# Minibinder variants against a bacterial thioredoxin-like fold protein

The target is a thioredoxin-like fold domain-containing protein from bacteria.

Target sequence: MRIEVLGPGCPRCHNTLRTIERALQELGVVAEVVHIHDPREFANRGVLFTPAVFLNGVMKASGRIPKLEEVKRWLMESQETNTQKSERSSEESPMTP

Starting binder: SAAAAEAMLGAEYMRMYNDLLGKHGNAEDQIRELLKLFKKTRKKIVDALMEMIKEEVKDPKELRKQAEEPYDLIFEIMKIMLQNEDARRKAAQ

Here is the predicted structure of the unmutated complex.
Amino acid sequence: MRIEVLGPGCPRCHNTLRTIERALQELGVVAEVVHIHDPREFANRGVLFTPAVFLNGVMKASGRIPKLEEVKRWLMESQETNTQKSERSSEESPMTP
Amino acid sequence: SAAAAEAMLGAEYMRMYNDLLGKHGNAEDQIRELLKLFKKTRKKIVDALMEMIKEEVKDPKELRKQAEEPYDLIFEIMKIMLQNEDARRKAAQ
């Protein structure tokens, strides 16, 4: 899983990164998180408004800081697609601790 | 409130972009018209950005200056998009 945050390094971009890292930690999801600063990359991807968030190459937000619960939803939807069987098995496992 | 202003600004530009898509048949002309519209709406955009940061920046002159920087970035991005479309058109000739 790869998460890209596009923006010039302003406080809103850092808040976005912080929110994403928090969501990953709370869900126990492993992802590569990259901050991209180059306006040519913004243009090539059709991004006018920063911060913008891409999950596995798909734009999830543009021109706003996403909410924690919103990011969690994106992560769970991505995990559900790839881990439906695994998620079900894990929940059925009586893995107390 | 600041998050709501950000979302409304993005949505407004998407509506304007989609309207221009309906009027012009190629991406280069669409981007040119979007640049013209973006220049015409500079005050509206800067005013929205000022509203988003006014609690953090008390001096009105400094507030306007710090709101103009994101506008300049958006303008730069659109100019790069136009340059890319021009290059693509020339390569196809």

All structures and binding changes here are computed predictions, and none is confirmed by measurement.

## Step 1: E6->Y and M81->F

In binder helix 1, E6 forms a salt bridge with target R12, and in helix 3, M81 rests on target A43, G46 and L48. Predicted binding for the E6->Y, M81->F variant shows a loss relative to the starting design.

The variant cannot be placed reliably on the target, so its contacts are unknown. Taking an acidic partner from R12 may be costly, as may exchanging flexible methionine for a rigid ring.

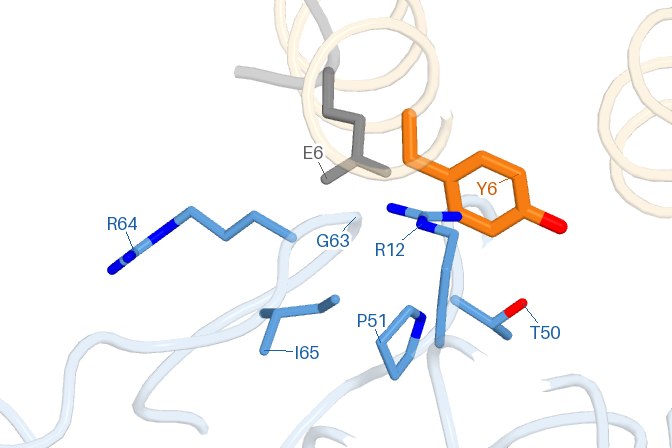
E6->Y superimposed near target R12, T50 and R64, with the old side chain gray, the new one orange and target residues blue. Only one of the repeated predictions is pictured each time, with dashes for its possible hydrogen bonds; some don't hold up in repeat predictions, and the text doesn't count them.

## Step 2: L73->Y and I80->M

In binder helix 3, L73 touches target P8 and P39, and I80 touches target P39, R40 and A43. The prediction for L73->Y with I80->M is unfavorable.

No dependable binding geometry emerges. Tyrosine may be too large for the space beside the prolines, and methionine may fit less snugly than branched isoleucine.

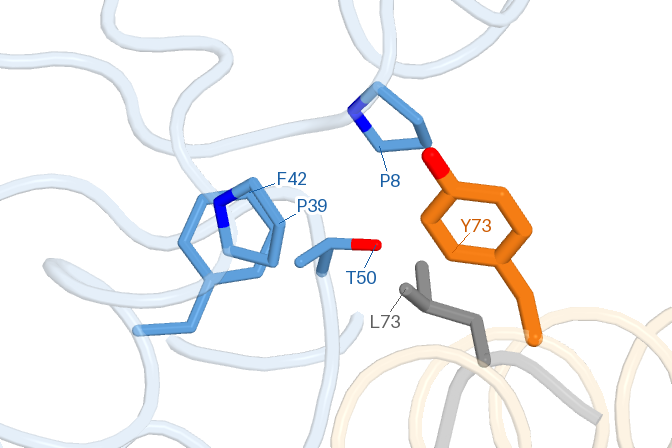
L73->Y beside target P8, P39 and F42.

## Step 3: Y13->W and M81->A

Binder Y13, in helix 1, lies against target F49, while binder M81 covers target A43, G46 and L48. The Y13->W, M81->A variant is expected to lose affinity.

Its position on the target is uncertain. One side chain grows and the other shrinks to a methyl group, so either crowding or lost nonpolar contact could be responsible.

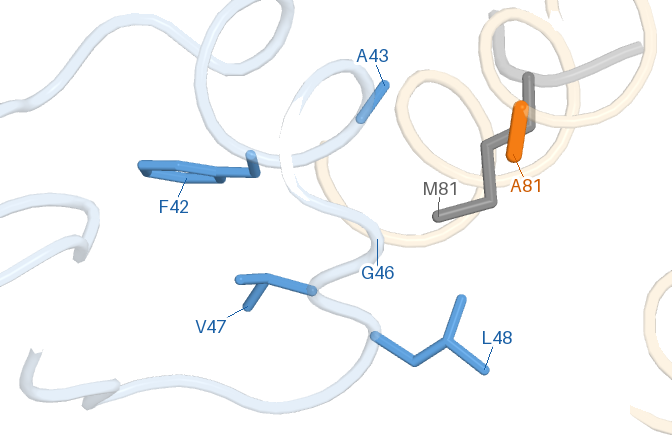
M81->A beside target A43, G46 and L48.

## Step 4: I77->D and I80->F

Binder I77 sits on target F42, A43 and L48, a helical turn from binder I80, which meets target P39, R40 and A43. With I77->D and I80->F, computed binding falls below that of the best design so far.

The modelled complex is unreliable. A plausible cause is the charged aspartate, which would have to shed water to occupy a nonpolar patch, though phenylalanine's bulk may contribute.

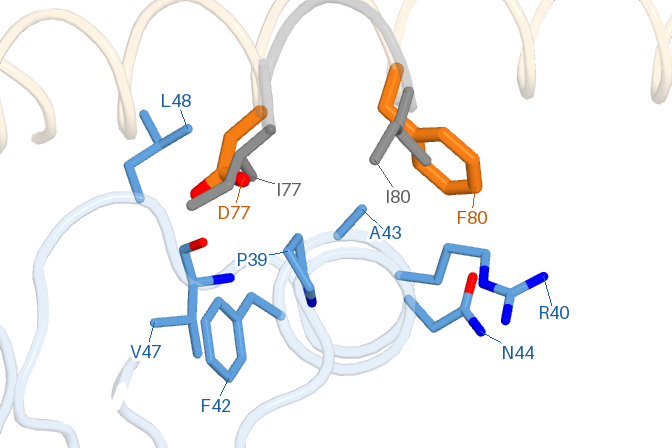
I77->D and I80->F superimposed near target P39, F42, A43 and L48.

## Step 5: Y13->E and N84->F

Binder Y13 contacts target F49, and N84, late in binder helix 3, hydrogen-bonds to target N44. Y13->E with N84->F is predicted to be unfavorable.

There is no trustworthy arrangement to inspect. Glutamate lacks a ring to set against F49, and a phenylalanine side chain cannot keep the hydrogen bond, so both may hurt.

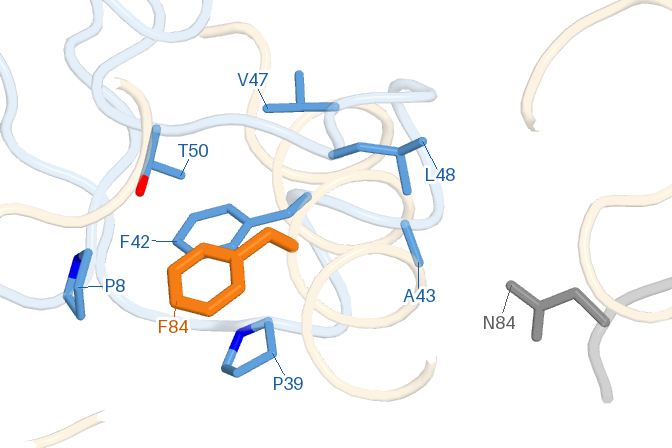
N84->F superimposed, with target F42, A43, V47 and L48.

## Step 6: I74->V and I77->L

In binder helix 3, I74 leans on target L48 and F49, and I77 on target F42, A43 and L48. The I74->V, I77->L variant is predicted to lose affinity.

Although both replacements are conservative, the binder's placement becomes unclear. This suggests that side-chain length or branching matters here, beyond simply being hydrophobic.

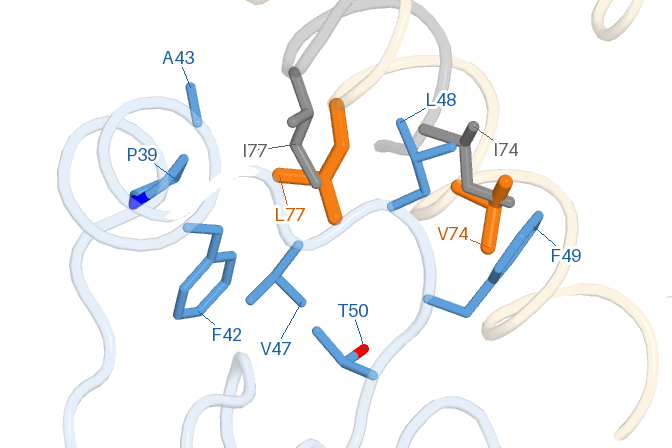
I74->V and I77->L beside target F42, L48 and F49.

## Step 7: L73->V and E76->V

Binder L73 and E76, a turn apart on helix 3, both touch target P39, and L73 also reaches target P8. Modelled binding for L73->V with E76->V comes out weaker than for the best design so far.

The new contacts cannot be read with confidence. The shorter valine at 73 may fall short of the prolines, and two valines may also make the helix less stable.

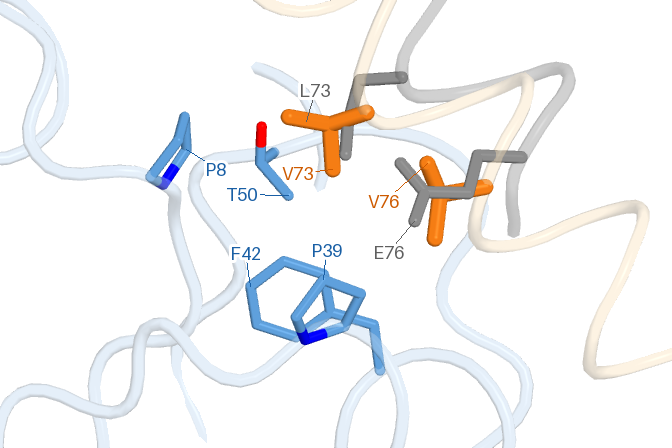
L73->V and E76->V beside target P8 and P39.

## Step 8: L73->W and I74->V

Binder L73 faces target P8 and P39, while its neighbor I74 faces target L48 and F49. The computed effect of L73->W with I74->V is unfavorable.

The variant finds no well-defined seat. Both variants carrying I74->V lose, which casts suspicion on trimming that side chain, but an oversized tryptophan could explain this result too.

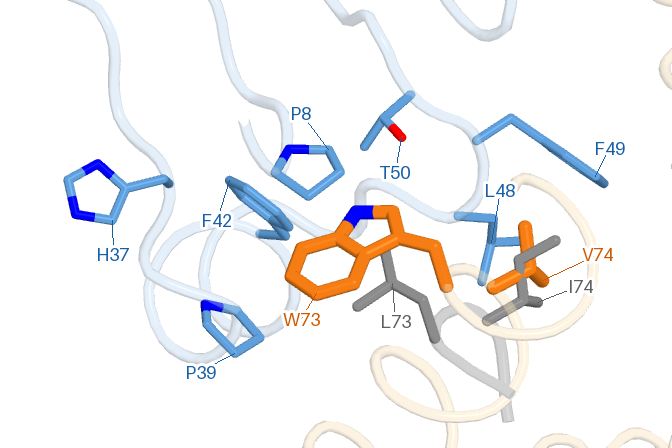
L73->W and I74->V beside target P8, P39, L48 and F49.

## Step 9: Y13->Q and E76->S

Binder Y13 rests against target F49, and binder E76 against target P39. The Y13->Q, E76->S variant is expected to bind more weakly.

How it would dock is unresolved. Glutamine gives up the aromatic surface next to F49 and serine offers P39 little to touch, so reduced packing is a possible cause.

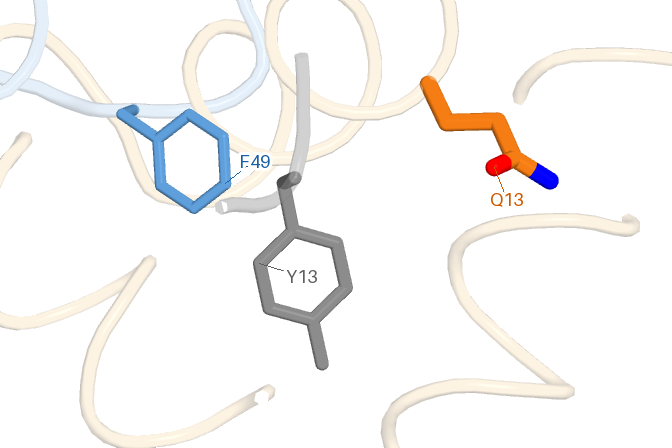
Y13->Q superimposed near target F49.

## Step 10: Y13->I and E76->Y

The same binder positions, touching target F49 and P39 respectively, now receive Y13->I and E76->Y. The predicted result is a loss of binding relative to the best design so far.

The complex is too uncertain to assign contacts. Nonpolar character alone may not replace tyrosine at 13, or a ring may be too bulky at 76.

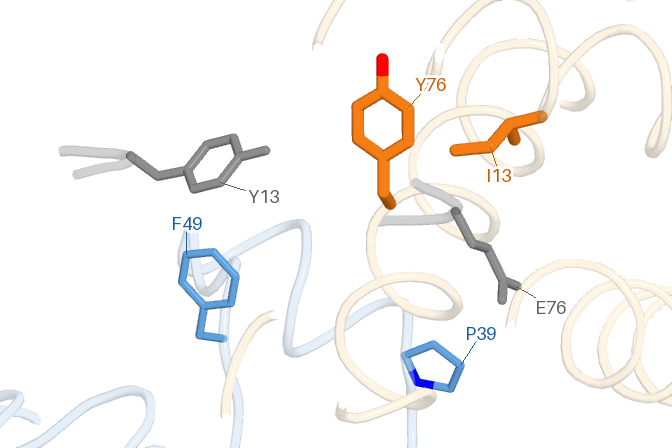
Y13->I and E76->Y with target F49 and P39.

## Step 11: L73->F and I80->Y

Binder L73 and I80 flank target P39, with L73 also on target P8 and I80 on target R40 and A43. L73->F with I80->Y is modelled as unfavorable.

No convincing orientation is found. Every variant with a ring at 73 or 80 has lost, which hints at limited room around P39, although each carries a second replacement.

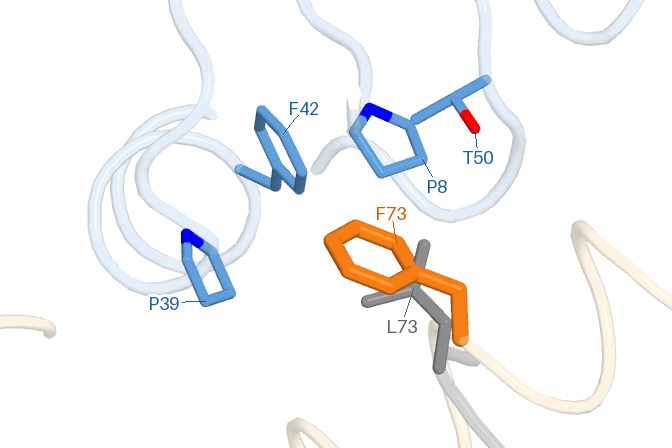
L73->F beside target P8, P39 and F42.

## Step 12: L34->I and I74->W

L34, in binder helix 2, has no consistent contact with the target, whereas binder I74 meets target L48 and F49. The L34->I, I74->W variant is predicted to lose affinity.

Its binding mode is undetermined. Tryptophan may crowd L48 and F49, though an effect of L34->I on the binder's own fold cannot be excluded.

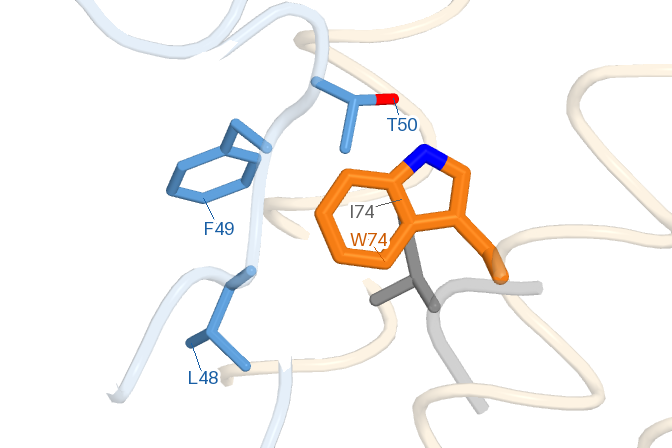
I74->W beside target L48, F49 and T50.

## Step 13: M81->R and N84->F

Binder M81 lies over target A43, G46 and L48, and binder N84 hydrogen-bonds to target N44. Computed binding drops with M81->R and N84->F, so the starting sequence remains the best design so far.

This variant also lacks a reliable placement. A charge facing nonpolar residues and a nonpolar ring facing an amide both look like poor chemical matches.

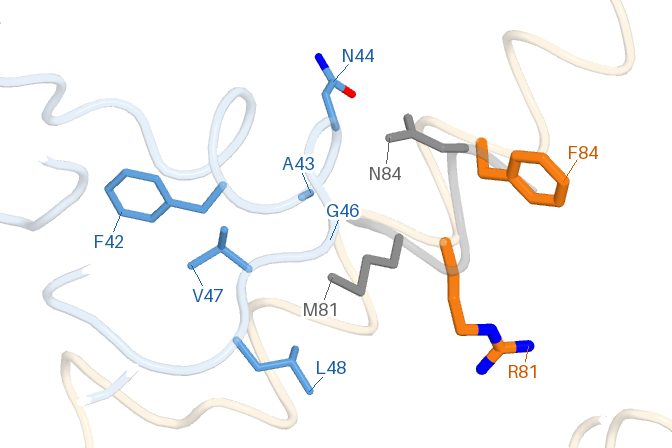
M81->R and N84->F superimposed near target A43, N44 and L48.

## Step 14: E6->K and P70->E

Binder E6 pairs with target R12, while P70, in binder helix 3, makes no lasting target contact. The prediction for E6->K with P70->E is strongly favorable, and both replacements are carried forward.

The binder shifts on the target. Its E70 forms a salt bridge with R12 and a hydrogen bond to target T50, while K6 only grazes target F49 and S62. Binder L9, L49 and M52 all gain contact with target F49.

Moving the acidic partner of R12 from position 6 to 70 may favor an orientation that covers F49 better. Removing proline could also alter the local backbone. Neither replacement is tested alone, so the gain belongs to the pair.

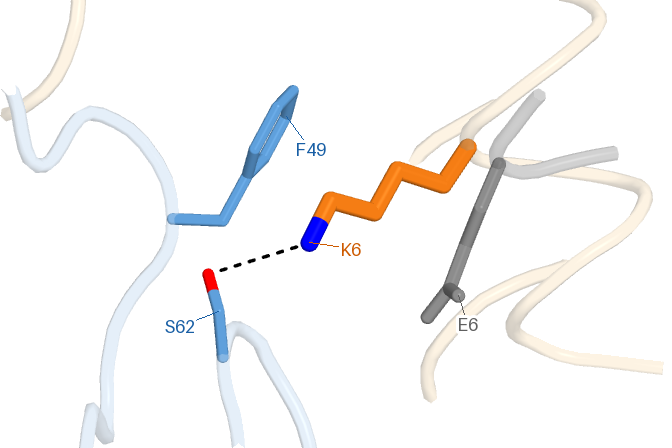
E6->K, with the two binders superimposed, near target F49 and S62.

## Step 15: L35->R and E76->T

L35, in binder helix 2, has no regular partner on the target, and binder E76 touches target P39. The L35->R, E76->T variant is expected to gain a great deal of affinity over the step 14 design, and both replacements are kept.

Binder R35 still makes no steady contact, and T76 stays on P39. Elsewhere, binder Y13 gains packing with target L48 and F49, and binder I77 with target V47. Binder L49 leaves target F49, and binder M81 leaves target G46 and L48.

The smaller threonine may let helix 3 settle differently, or arginine may act through the binder's fold or charge. The contacts do not clearly explain so large a gain.

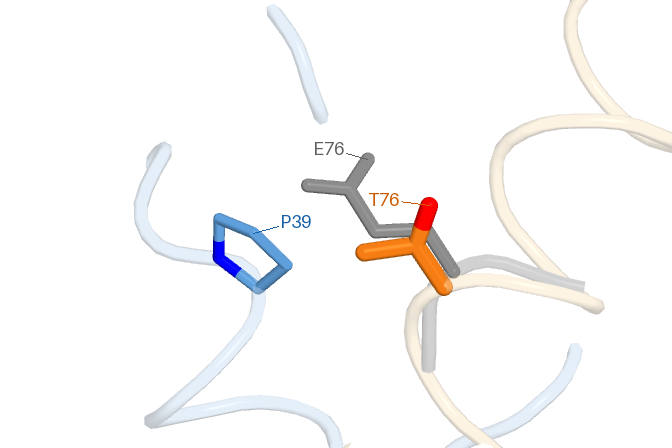
E76->T beside target P39.

## Step 16: M52->R and I80->R

M52, in binder helix 2, contacts target F49 and G63, and binder I80 contacts target P39, R40 and A43. Predicted binding for M52->R with I80->R shows a loss relative to the best design so far, and neither is kept.

Binder R52 still touches F49 but lies close to target R12, and binder R80 sits against P39 and the positively charged R40. Binder K6 loses its packing with F49 and its hydrogen bond to target S62, and binder E70 loses its bond to target T50. Repulsion between like charges probably unsettles the interface.

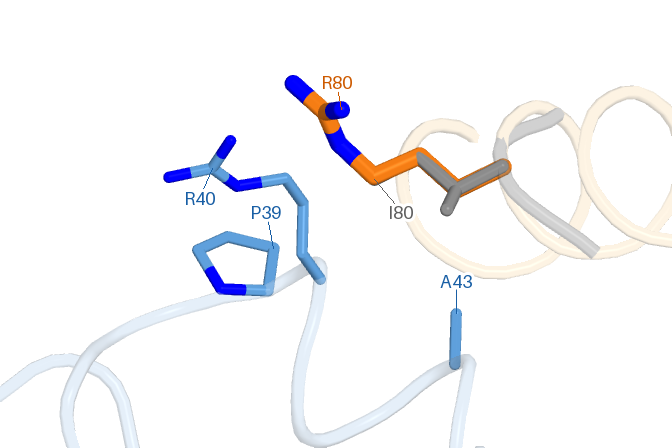
I80->R beside target P39, R40 and A43.

## Step 17: L9->W and I74->Y

L9, in binder helix 1, rests on target F49, and binder I74 on target L48 and F49. The computed effect of L9->W with I74->Y is unfavorable, and the pair is dropped.

Binder Y74 keeps the contacts of isoleucine, but W9 only brushes F49. Binder M14 reaches L48, while binder Y13 loses L48 and F49 and binder K6 loses its hydrogen bond to target S62. The larger rings seem to displace neighbors that already fit.

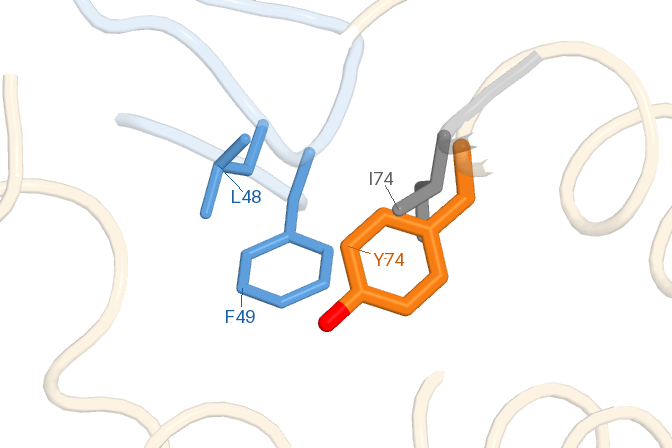
I74->Y beside target L48 and F49.

## The resulting design and what the target wants

The best design overall comes from step 15. It carries E6->K, L35->R, P70->E and E76->T, has a confidently modelled interface, and is predicted to bind far better than the start.

Final binder: SAAAAKAMLGAEYMRMYNDLLGKHGNAEDQIRELRKLFKKTRKKIVDALMEMIKEEVKDPKELRKQAEEEYDLIFTIMKIMLQNEDARRKAAQ

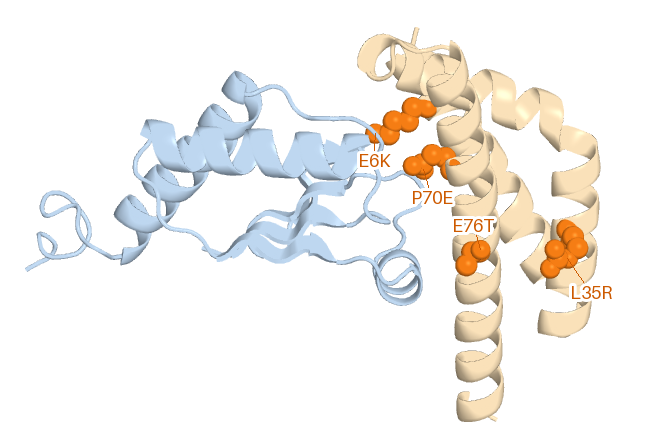
The whole final complex, with the target pale blue, the binder pale orange and the side chains that differ from the start as orange spheres.

The predictions favor medium-sized aliphatic side chains along binder helix 3. L73 fits target P8, P39 and F42, and I74 fits target L48 and F49. I77 covers target F42, A43, V47 and L48, and I80 covers target P39, R40 and A43. Beside them, binder T76 touches target P39, binder M81 touches target A43, and the amide of binder N84 hydrogen-bonds to target N44. Binder K6, L9, Y13 and M52 gather around target F49, with K6 also hydrogen-bonding to target S62 in the final model.

The predictions also favor acidic residues around target R12. Binder E56 and E70 both form salt bridges with it, and they hydrogen-bond to the target's I65 backbone and T50, respectively.

Because all replacements come in pairs, warnings about single positions are inferences. With that caveat, the predictions disfavor aromatic rings at binder 73, 74 and 80, shortening 73 or 74 to valine, charge at 77 or 81, replacing Y13, and phenylalanine at 84. They also disfavor arginine at binder 52 and 80, where it faces the target's own R12 and R40.